# Design review of a minibinder against FliS

The starting design was an 80-residue, four-helix minibinder modelled against FliS, a flagellar secretion chaperone from Gammaproteobacteria. All structures and outcomes here were computed, not measured, and real binding may differ.

Target sequence: MMVKNPAINSYRQAASSEAMYATPFRLVQMLMTGALDGMANARGSIIRKEHEARNNEIKWVISVIDALRGALDFEQGGEIANNLDMLYDYMIRRLFTANVEQDVDALDEVISLLKEIKTAWDAMPEVIQNASNIKDVVRDL

Starting binder: MSKKEKFEKAEKEYEEALKKGDFPGIAIALIEMIKNSDDEEEVEYLENFYDAFINGNPNDPKKRKKIEDVLIEKGYIEKQ

Co-folded model of the target and the binder:
């Protein structure tokens, strides 16, 4: 069989490309996913009174949210960057409370806030998510 | 509609999207403002603002490495 095999898994090549060169947009998506996963794990640890696991997971989630803050461009990002930073700072303070007081309600508040942010981020049109250059997006949209 | 009128409509859409936290609406409105501006300095400002919103601060390798280290710790990306 001669190939040009159009059944070649293009999704494998796309996945390999993303794994090697994740765009800043994709890195932010991964951070948000990680933080939500970590908070779900921490929630279970609070309920089961697994204090070492809870502490380790919440500390890691805080480092992820701190990394989200580090991704912000304050010089050019204006009001949006400042607003997100204020929300992320609030989340970190609530996560400290959740950890110290084993407070599921404080943790659930942070989960809800980050889900809203991630839902908005993920709703970005694919042409925007995949573009490396604003000029390509302006041309194509 | 004139370019000026399209720009002004996009500005209103930007403000509304910003109030709602509608990130797609913010991005689309910025693109429409860029398309409908004849002022080179305004276009440059809007393009930089859009880039900061979508891509953040990608030019700082220490910040990118910090993000990658956090993600590597739990296996979300592979160590090089």
């Amino acid at each position: 069989m001669m190939v040009k095999n159009p059944a070649i898994n293009s999704y494998r090549q796309a996945a390999s490309s993303e794994a090697m060169y994740a765009t800043p947009f994709r890195l932010v998506q991964m951070l948000m996913t990680g933080a939500l996963d970590g908070m779900a794990n921490a929630r279970g640890s609070i309920i089961r009174k697994e204090h070492e696991a809870r502490n380790n997971e919440i500390k890691w989630v805080i480092s992820v949210i701190d990394a989200l803050r580090g991704a912000l461009d304050f010089e050019q990002g204006g009001e949006i960057a400042n607003n997100l930073d204020m929300l992320y700072d609030y989340m970190i303070r609530r996560l400290f409370t959740a950890n110290v007081e084993q407070d599921v309600d404080a943790l659930d508040e942070v989960i809800s806030l980050l889900k809203e942010i991630k839902t908005a981020w993920d709703a970005m049109p694919e042409v925007i998510q995949n573009a490396s250059n604003i000029k390509d997006v302006v041309r194509d949209l | 509609m004139s370019k000026k009128e399209k720009f002004e409509k996009a500005e209103k859409e930007y403000e509304e999207a910003l109030k709602k936290g509608d990130f797609p609406g913010i991005a689309i409105a910025l693109i429409e403002m860029i398309k409908n501006s004849d002022d080179e300095e305004e276009v440059e400002y809007l393009e930089n603002f859009y880039d900061a919103f979508i891509n953040g601060n990608p030019n700082d390798p220490k910040k990118r490495k910090k993000i990658e280290d956090v993600l590597i710790e739990k296996g979300y990306i592979e160590k090089q």

Binder helices 2 and 3 covered a largely hydrophobic surface that included target Ile80, Trp121, Met124, Ile134 and Val138. Helix 4 and the binder's tail lay across target Leu27, Met30, Leu31 and Trp60, with polar links to target Asp37 and Glu57. Each step changed one binder residue in the baseline, the best design up to that point.

## Step 1: Ile31Val

Ile31, in binder helix 2, touched target Ile128, Val137 and Val138. Shortening it to valine was predicted to boost binding, and the mutation was carried forward. Valine met target Val138 and Leu141, while binder Ile28 gained contact with target Pro125. The smaller side chain may have let the helix settle more favorably.

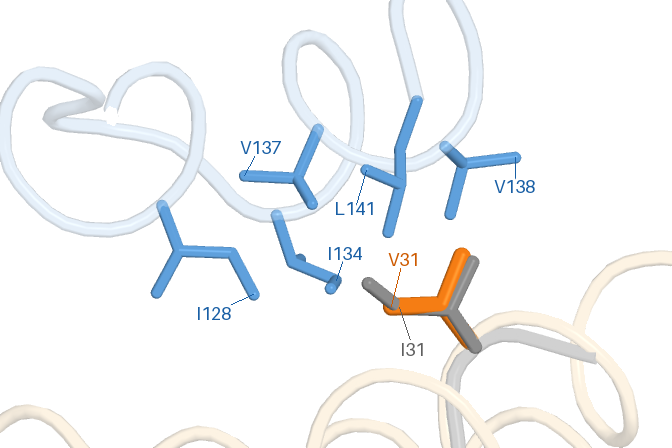
Ile31Val near target Ile128, Val137, Val138 and Leu141, with the old side chain gray, the new one orange and target residues blue. Only one of the repeated predictions is pictured each time, with dashes for its possible hydrogen bonds; the text goes by what most predictions agree on, which may be fewer bonds.

## Step 2: Glu47Arg

Binder Glu47, in helix 3, lay against target Ile134 and formed a salt bridge with target Lys135. With arginine, predicted binding was greatly reduced. The binder could not be placed reliably, plausibly because the charge reversal turned attraction to the lysine into repulsion.

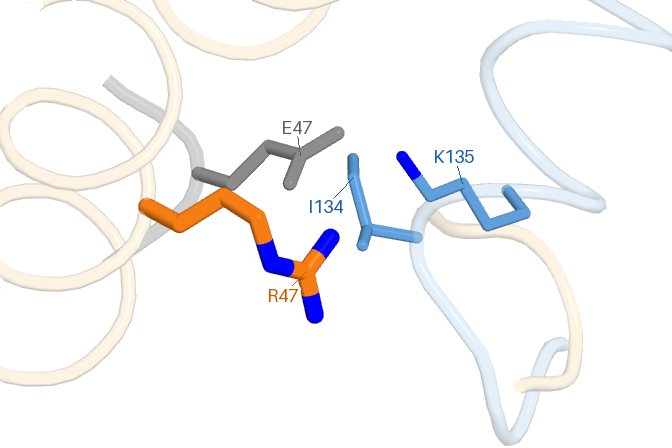
Glu47Arg, overlaid on the baseline pose, beside target Ile134 and Lys135.

## Step 3: Ile28Thr

In helix 2, binder Ile28 rested on target Pro125. Threonine was expected to reduce affinity. It only grazed target Pro125 and Leu141, probably being too short and polar to cover the proline ring.

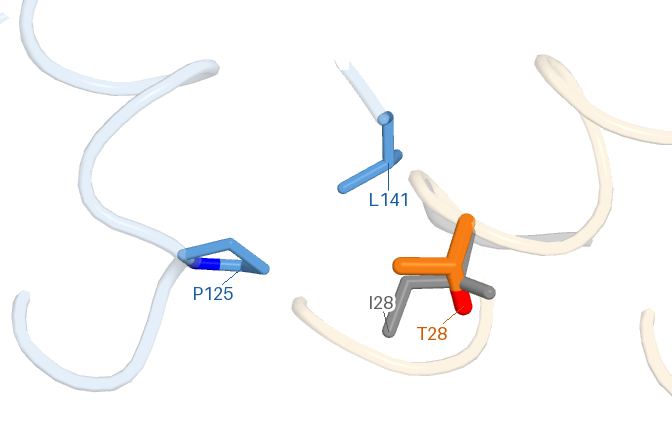
Ile28Thr beside target Pro125 and Leu141.

## Step 4: Tyr50Asp

Binder Tyr50, in helix 3, leaned on target Ile134. Aspartate was predicted to diminish binding sharply. No dependable bound arrangement emerged; trading an aromatic ring for a charge beside a hydrophobic patch was the likely cause.

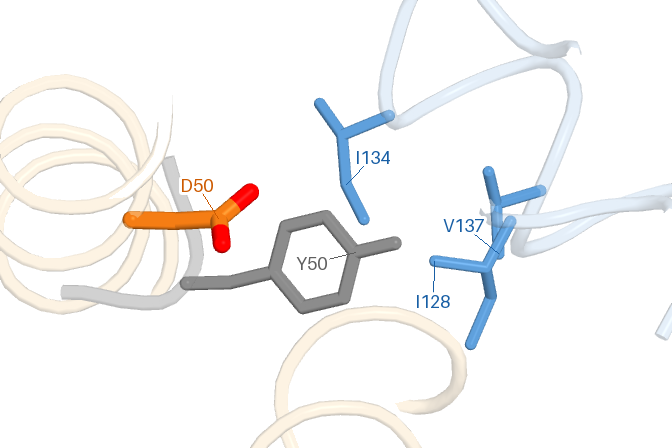
Tyr50Asp, overlaid on the baseline pose, near target Ile128, Ile134 and Val137.

## Step 5: Ile34Thr

Ile34, on binder helix 2, contacted target Ile134 and Val138. Predicted binding was reduced with threonine. Both contacts remained, but binder Glu47 lost its salt bridge to target Lys135. A hydroxyl may have been poorly suited to these nonpolar neighbors.

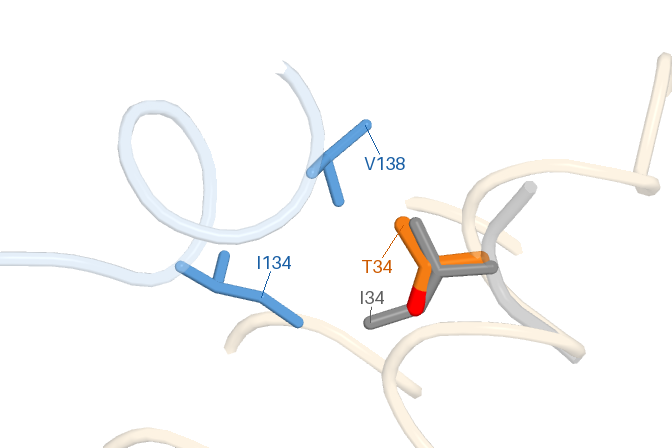
Ile34Thr with target Ile134 and Val138.

## Step 6: Leu71Met

Binder Leu71, in helix 4, sat against target Met30 and Leu31. Methionine was expected to reduce affinity substantially. It touched the same residues, but hydrogen bonds to target Trp60 and Asp37 disappeared, as did the salt bridge to target Glu57. The longer, unbranched chain may have shifted helix 4 and the tail.

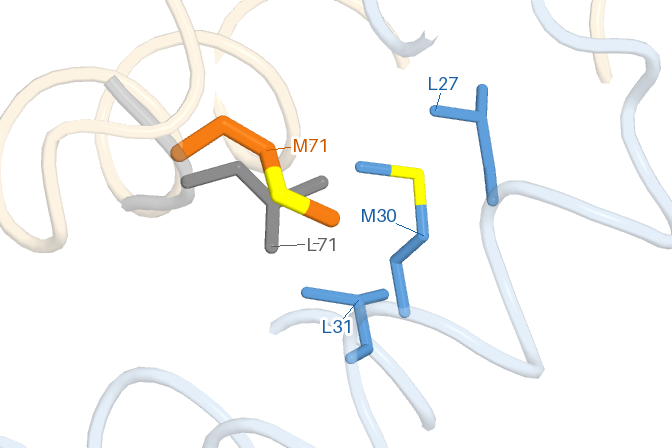
Leu71Met near target Leu27, Met30 and Leu31.

## Step 7: Lys35Trp

Binder Lys35, in helix 2, touched target Val138 and hydrogen-bonded to the backbone of target Leu141. Tryptophan was predicted to diminish binding greatly. It reached target Val138, Arg139 and Leu141 without that bond, and binder Val31 and Ile34 lost contact with target Val138. The bulky ring probably displaced its neighbors.

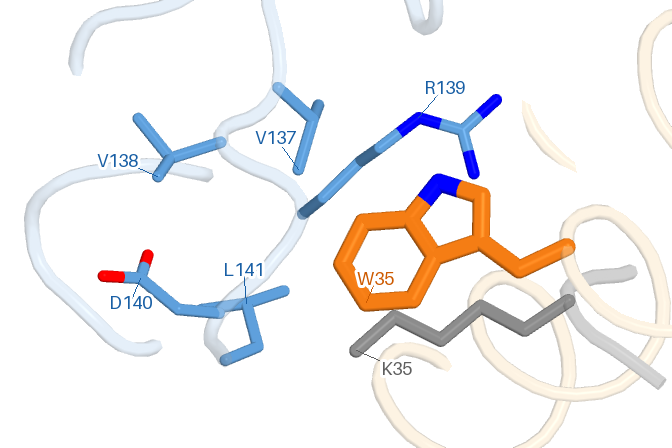
Lys35Trp alongside target Val138, Arg139 and Leu141.

## Step 8: Phe49Val

Binder Phe49, in helix 3, covered target Gly77 and Ile80. Valine left predicted binding essentially unchanged and was not adopted. It merely brushed target Gln76, but binder Phe53 gained contact with target Trp121, which may have compensated.

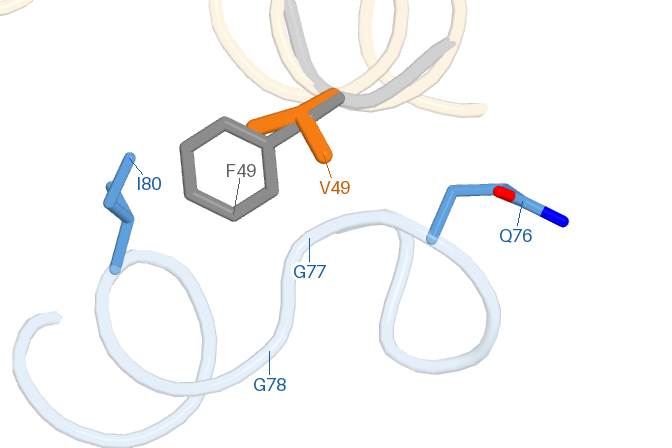
Phe49Val near target Gln76, Gly77 and Ile80.

## Step 9: Ile77Leu

Ile77, in the binder's tail, touched target Met30. Leucine was expected to enhance affinity and joined Val31 in the baseline. It kept that contact, while binder Phe53 and Val70 gained contacts with target Trp121 and Trp60, respectively. Branching farther from the backbone may have fitted better, though the local contacts did not explain the gain.

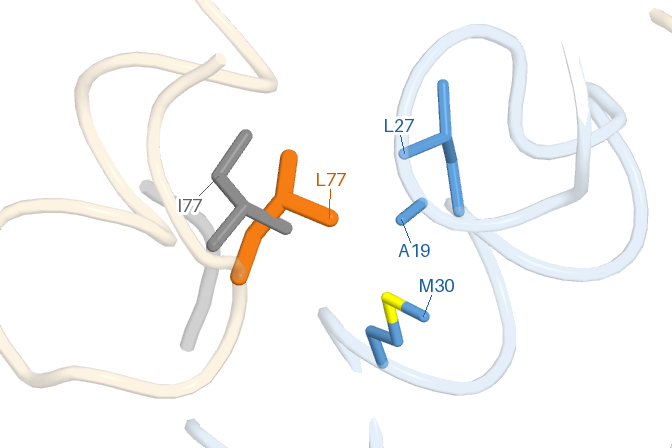
Ile77Leu with target Ala19, Leu27 and Met30.

## Step 10: Ile54Phe

Binder Ile54, in helix 3, met target Met124 and Ile128. Predicted binding was sharply reduced with phenylalanine. The ring touched target Trp121 and Met124, while binder Phe53 lost target Trp121 and binder Ile28 lost target Pro125. Despite new contacts by binder Asp51, the added bulk apparently disturbed the core.

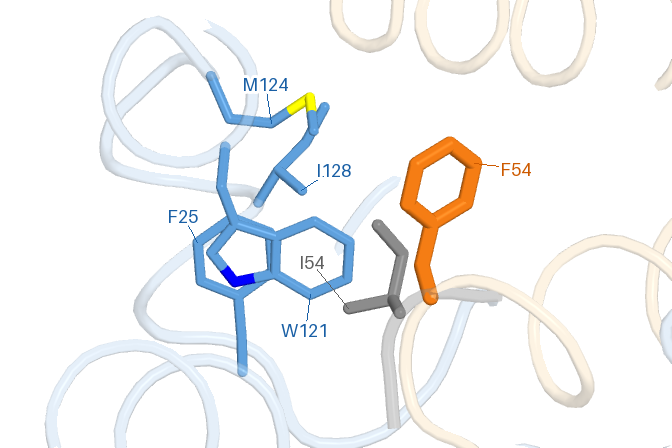
Ile54Phe among target Trp121, Met124 and Ile128.

## Step 11: Leu77Val

The binder's tail now met target Met30 through Leu77. Valine was predicted to diminish binding. It made only glancing contact with target Met1 and Met30, suggesting that the position needed more reach.

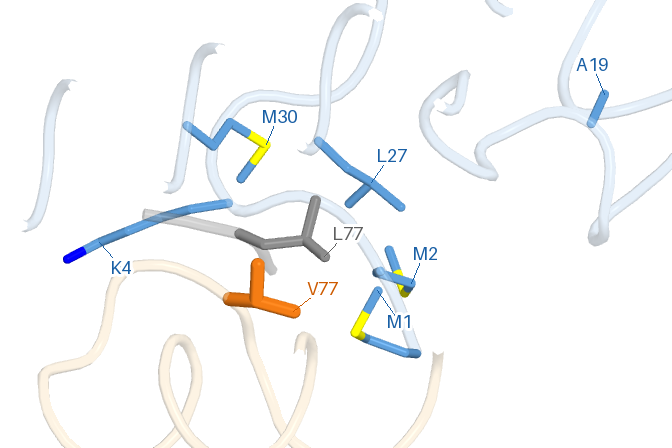
Leu77Val near target Met1, Ala19 and Met30.

## Step 12: Lys35Asn

Binder Lys35 still extended past target Val138 to bond with the target's Leu141 backbone. Asparagine was expected to reduce affinity. It scarcely reached either residue, probably because it was too short, and the distant salt bridge from binder Lys74 to target Glu57 also vanished.

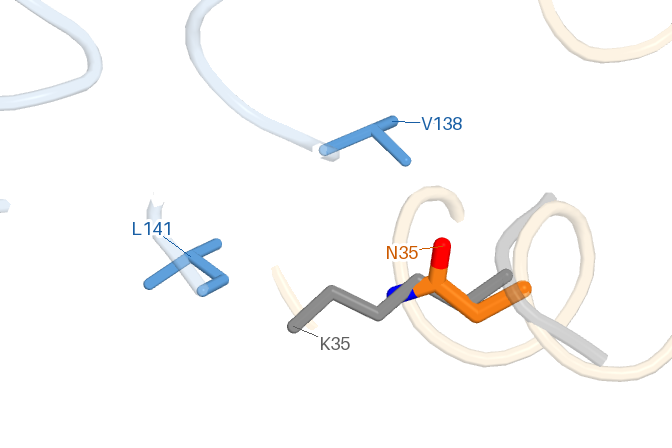
Lys35Asn beside target Val138 and Leu141.

## Step 13: Ala52Asp

Binder Ala52, in helix 3, sat against Asp73 and Gln76 in a target loop. With aspartate, predicted binding was reduced. Both contacts became marginal, consistent with repulsion between the two aspartates.

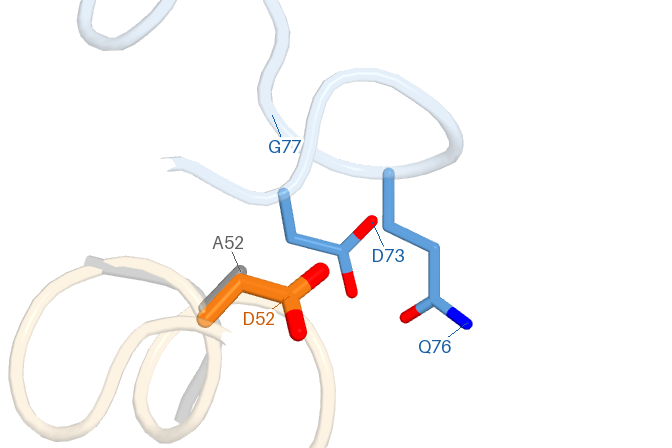
Ala52Asp facing target Asp73, Gln76 and Gly77.

## Step 14: Ile34Val

Binder Ile34 continued to span target Ile134 and Val138. Predicted binding was about unchanged with valine, so isoleucine stayed. Both contacts survived, and binder Val31 gained others nearby. Because valine resembles threonine in size, polarity seemed to matter more here than length.

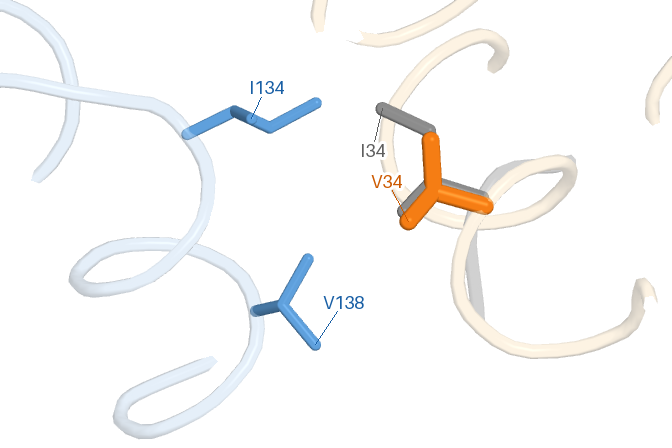
Ile34Val next to target Ile134 and Val138.

## Step 15: Val70Leu

Binder Val70, in helix 4, contacted target Trp60 and Val64. Leucine left predicted binding roughly unchanged, and the baseline stood. Its contacts shifted to target Ser63 and Val64, suggesting room for either aliphatic side chain.

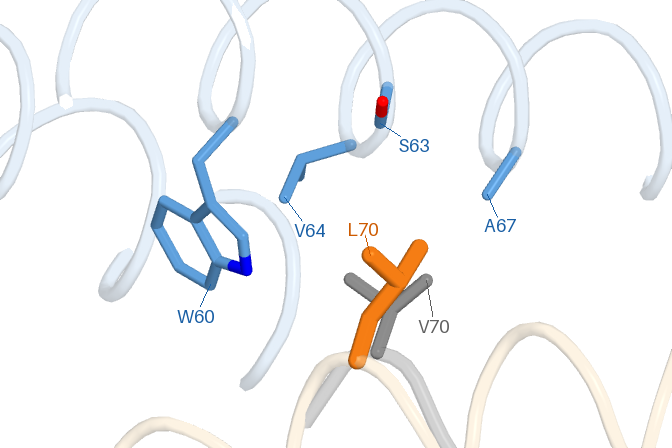
Val70Leu with target Trp60, Ser63 and Val64.

## Step 16: Ala52Arg

Binder Ala52 still presented its methyl group to target Asp73 and Gln76. Arginine was predicted to diminish binding severely. It kept both contacts and even formed a salt bridge with target Asp73, but binder Phe53 lost target Trp121, as it had with aspartate. Small size probably mattered more than charge pairing.

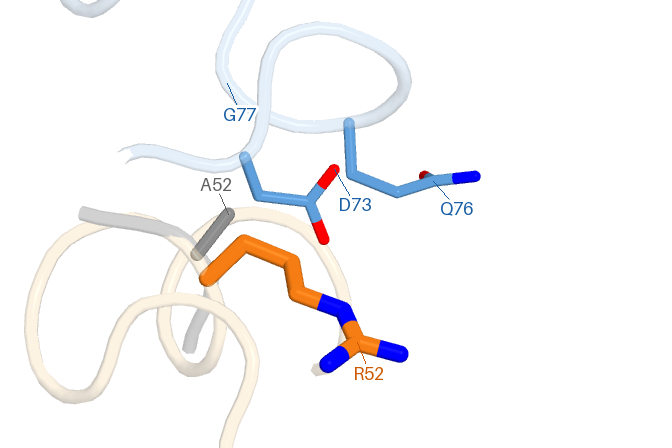
Ala52Arg beside target Asp73, Gln76 and Gly77.

## Step 17: Pro58Leu

Binder Pro58, in the loop between helices 3 and 4, only skimmed target Pro24. Predicted binding was improved with leucine, which was kept. It reached target Pro24, Leu27 and Ala71, and binder Asn57 added hydrogen bonds to the backbone of target Gly70 and Leu72. Leucine likely filled unused hydrophobic space and helped seat the loop.

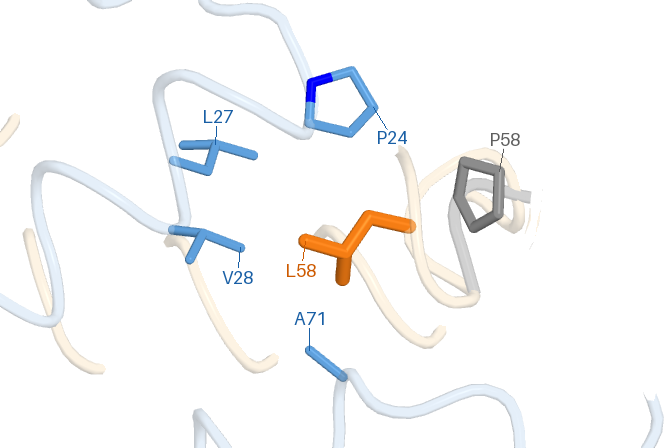
Pro58Leu among target Pro24, Leu27, Val28 and Ala71.

## Ile31Val, Pro58Leu and Ile77Leu together

The best design carried these three mutations. Its interface was modelled with confidence, and predicted binding was greatly improved over the start.

Final binder: MSKKEKFEKAEKEYEEALKKGDFPGIAIALVEMIKNSDDEEEVEYLENFYDAFINGNLNDPKKRKKIEDVLIEKGYLEKQ

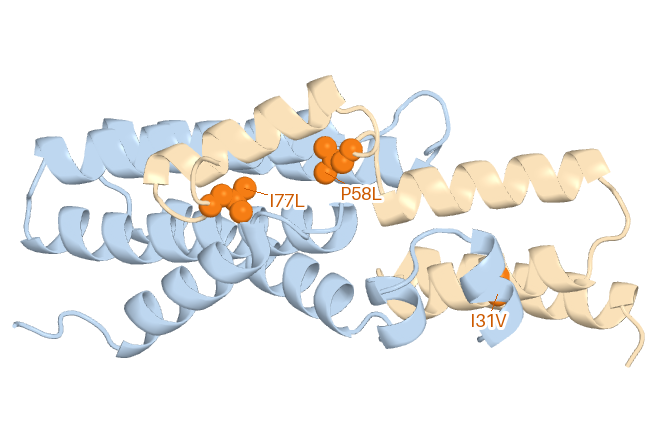
The final complex, with the target pale blue, the binder pale orange and the mutated side chains as orange spheres.

## What FliS wanted from a binder

The predictions favored closely fitted aliphatic side chains. Around target Pro24, Leu27, Met30 and Leu31, that meant leucine at binder positions 58, 71 and 77. Along the target's stretch from Met124 to Leu141, it meant binder Ile28, Val31 and Ile54, with isoleucine or valine at 34 and aromatic Tyr50 alongside. Binder Glu47 suited target Lys135, binder position 35 favored long, slender lysine, and position 52 favored alanine. Binder Phe23, Phe53, Lys74 and Tyr76 also lined the interface but went untested, while positions 49 and 70 each tolerated a hydrophobic substitution.

The predictions argued against extra bulk at binder positions 35, 52 and 54, shorter side chains at 35 and 77, and methionine at 71. They also disfavored small polar or charged residues at 28, 34 and 50, and like charges facing target Asp73 or Lys135. A new contact, even a salt bridge, was no assurance of better predicted binding when neighboring contacts were lost.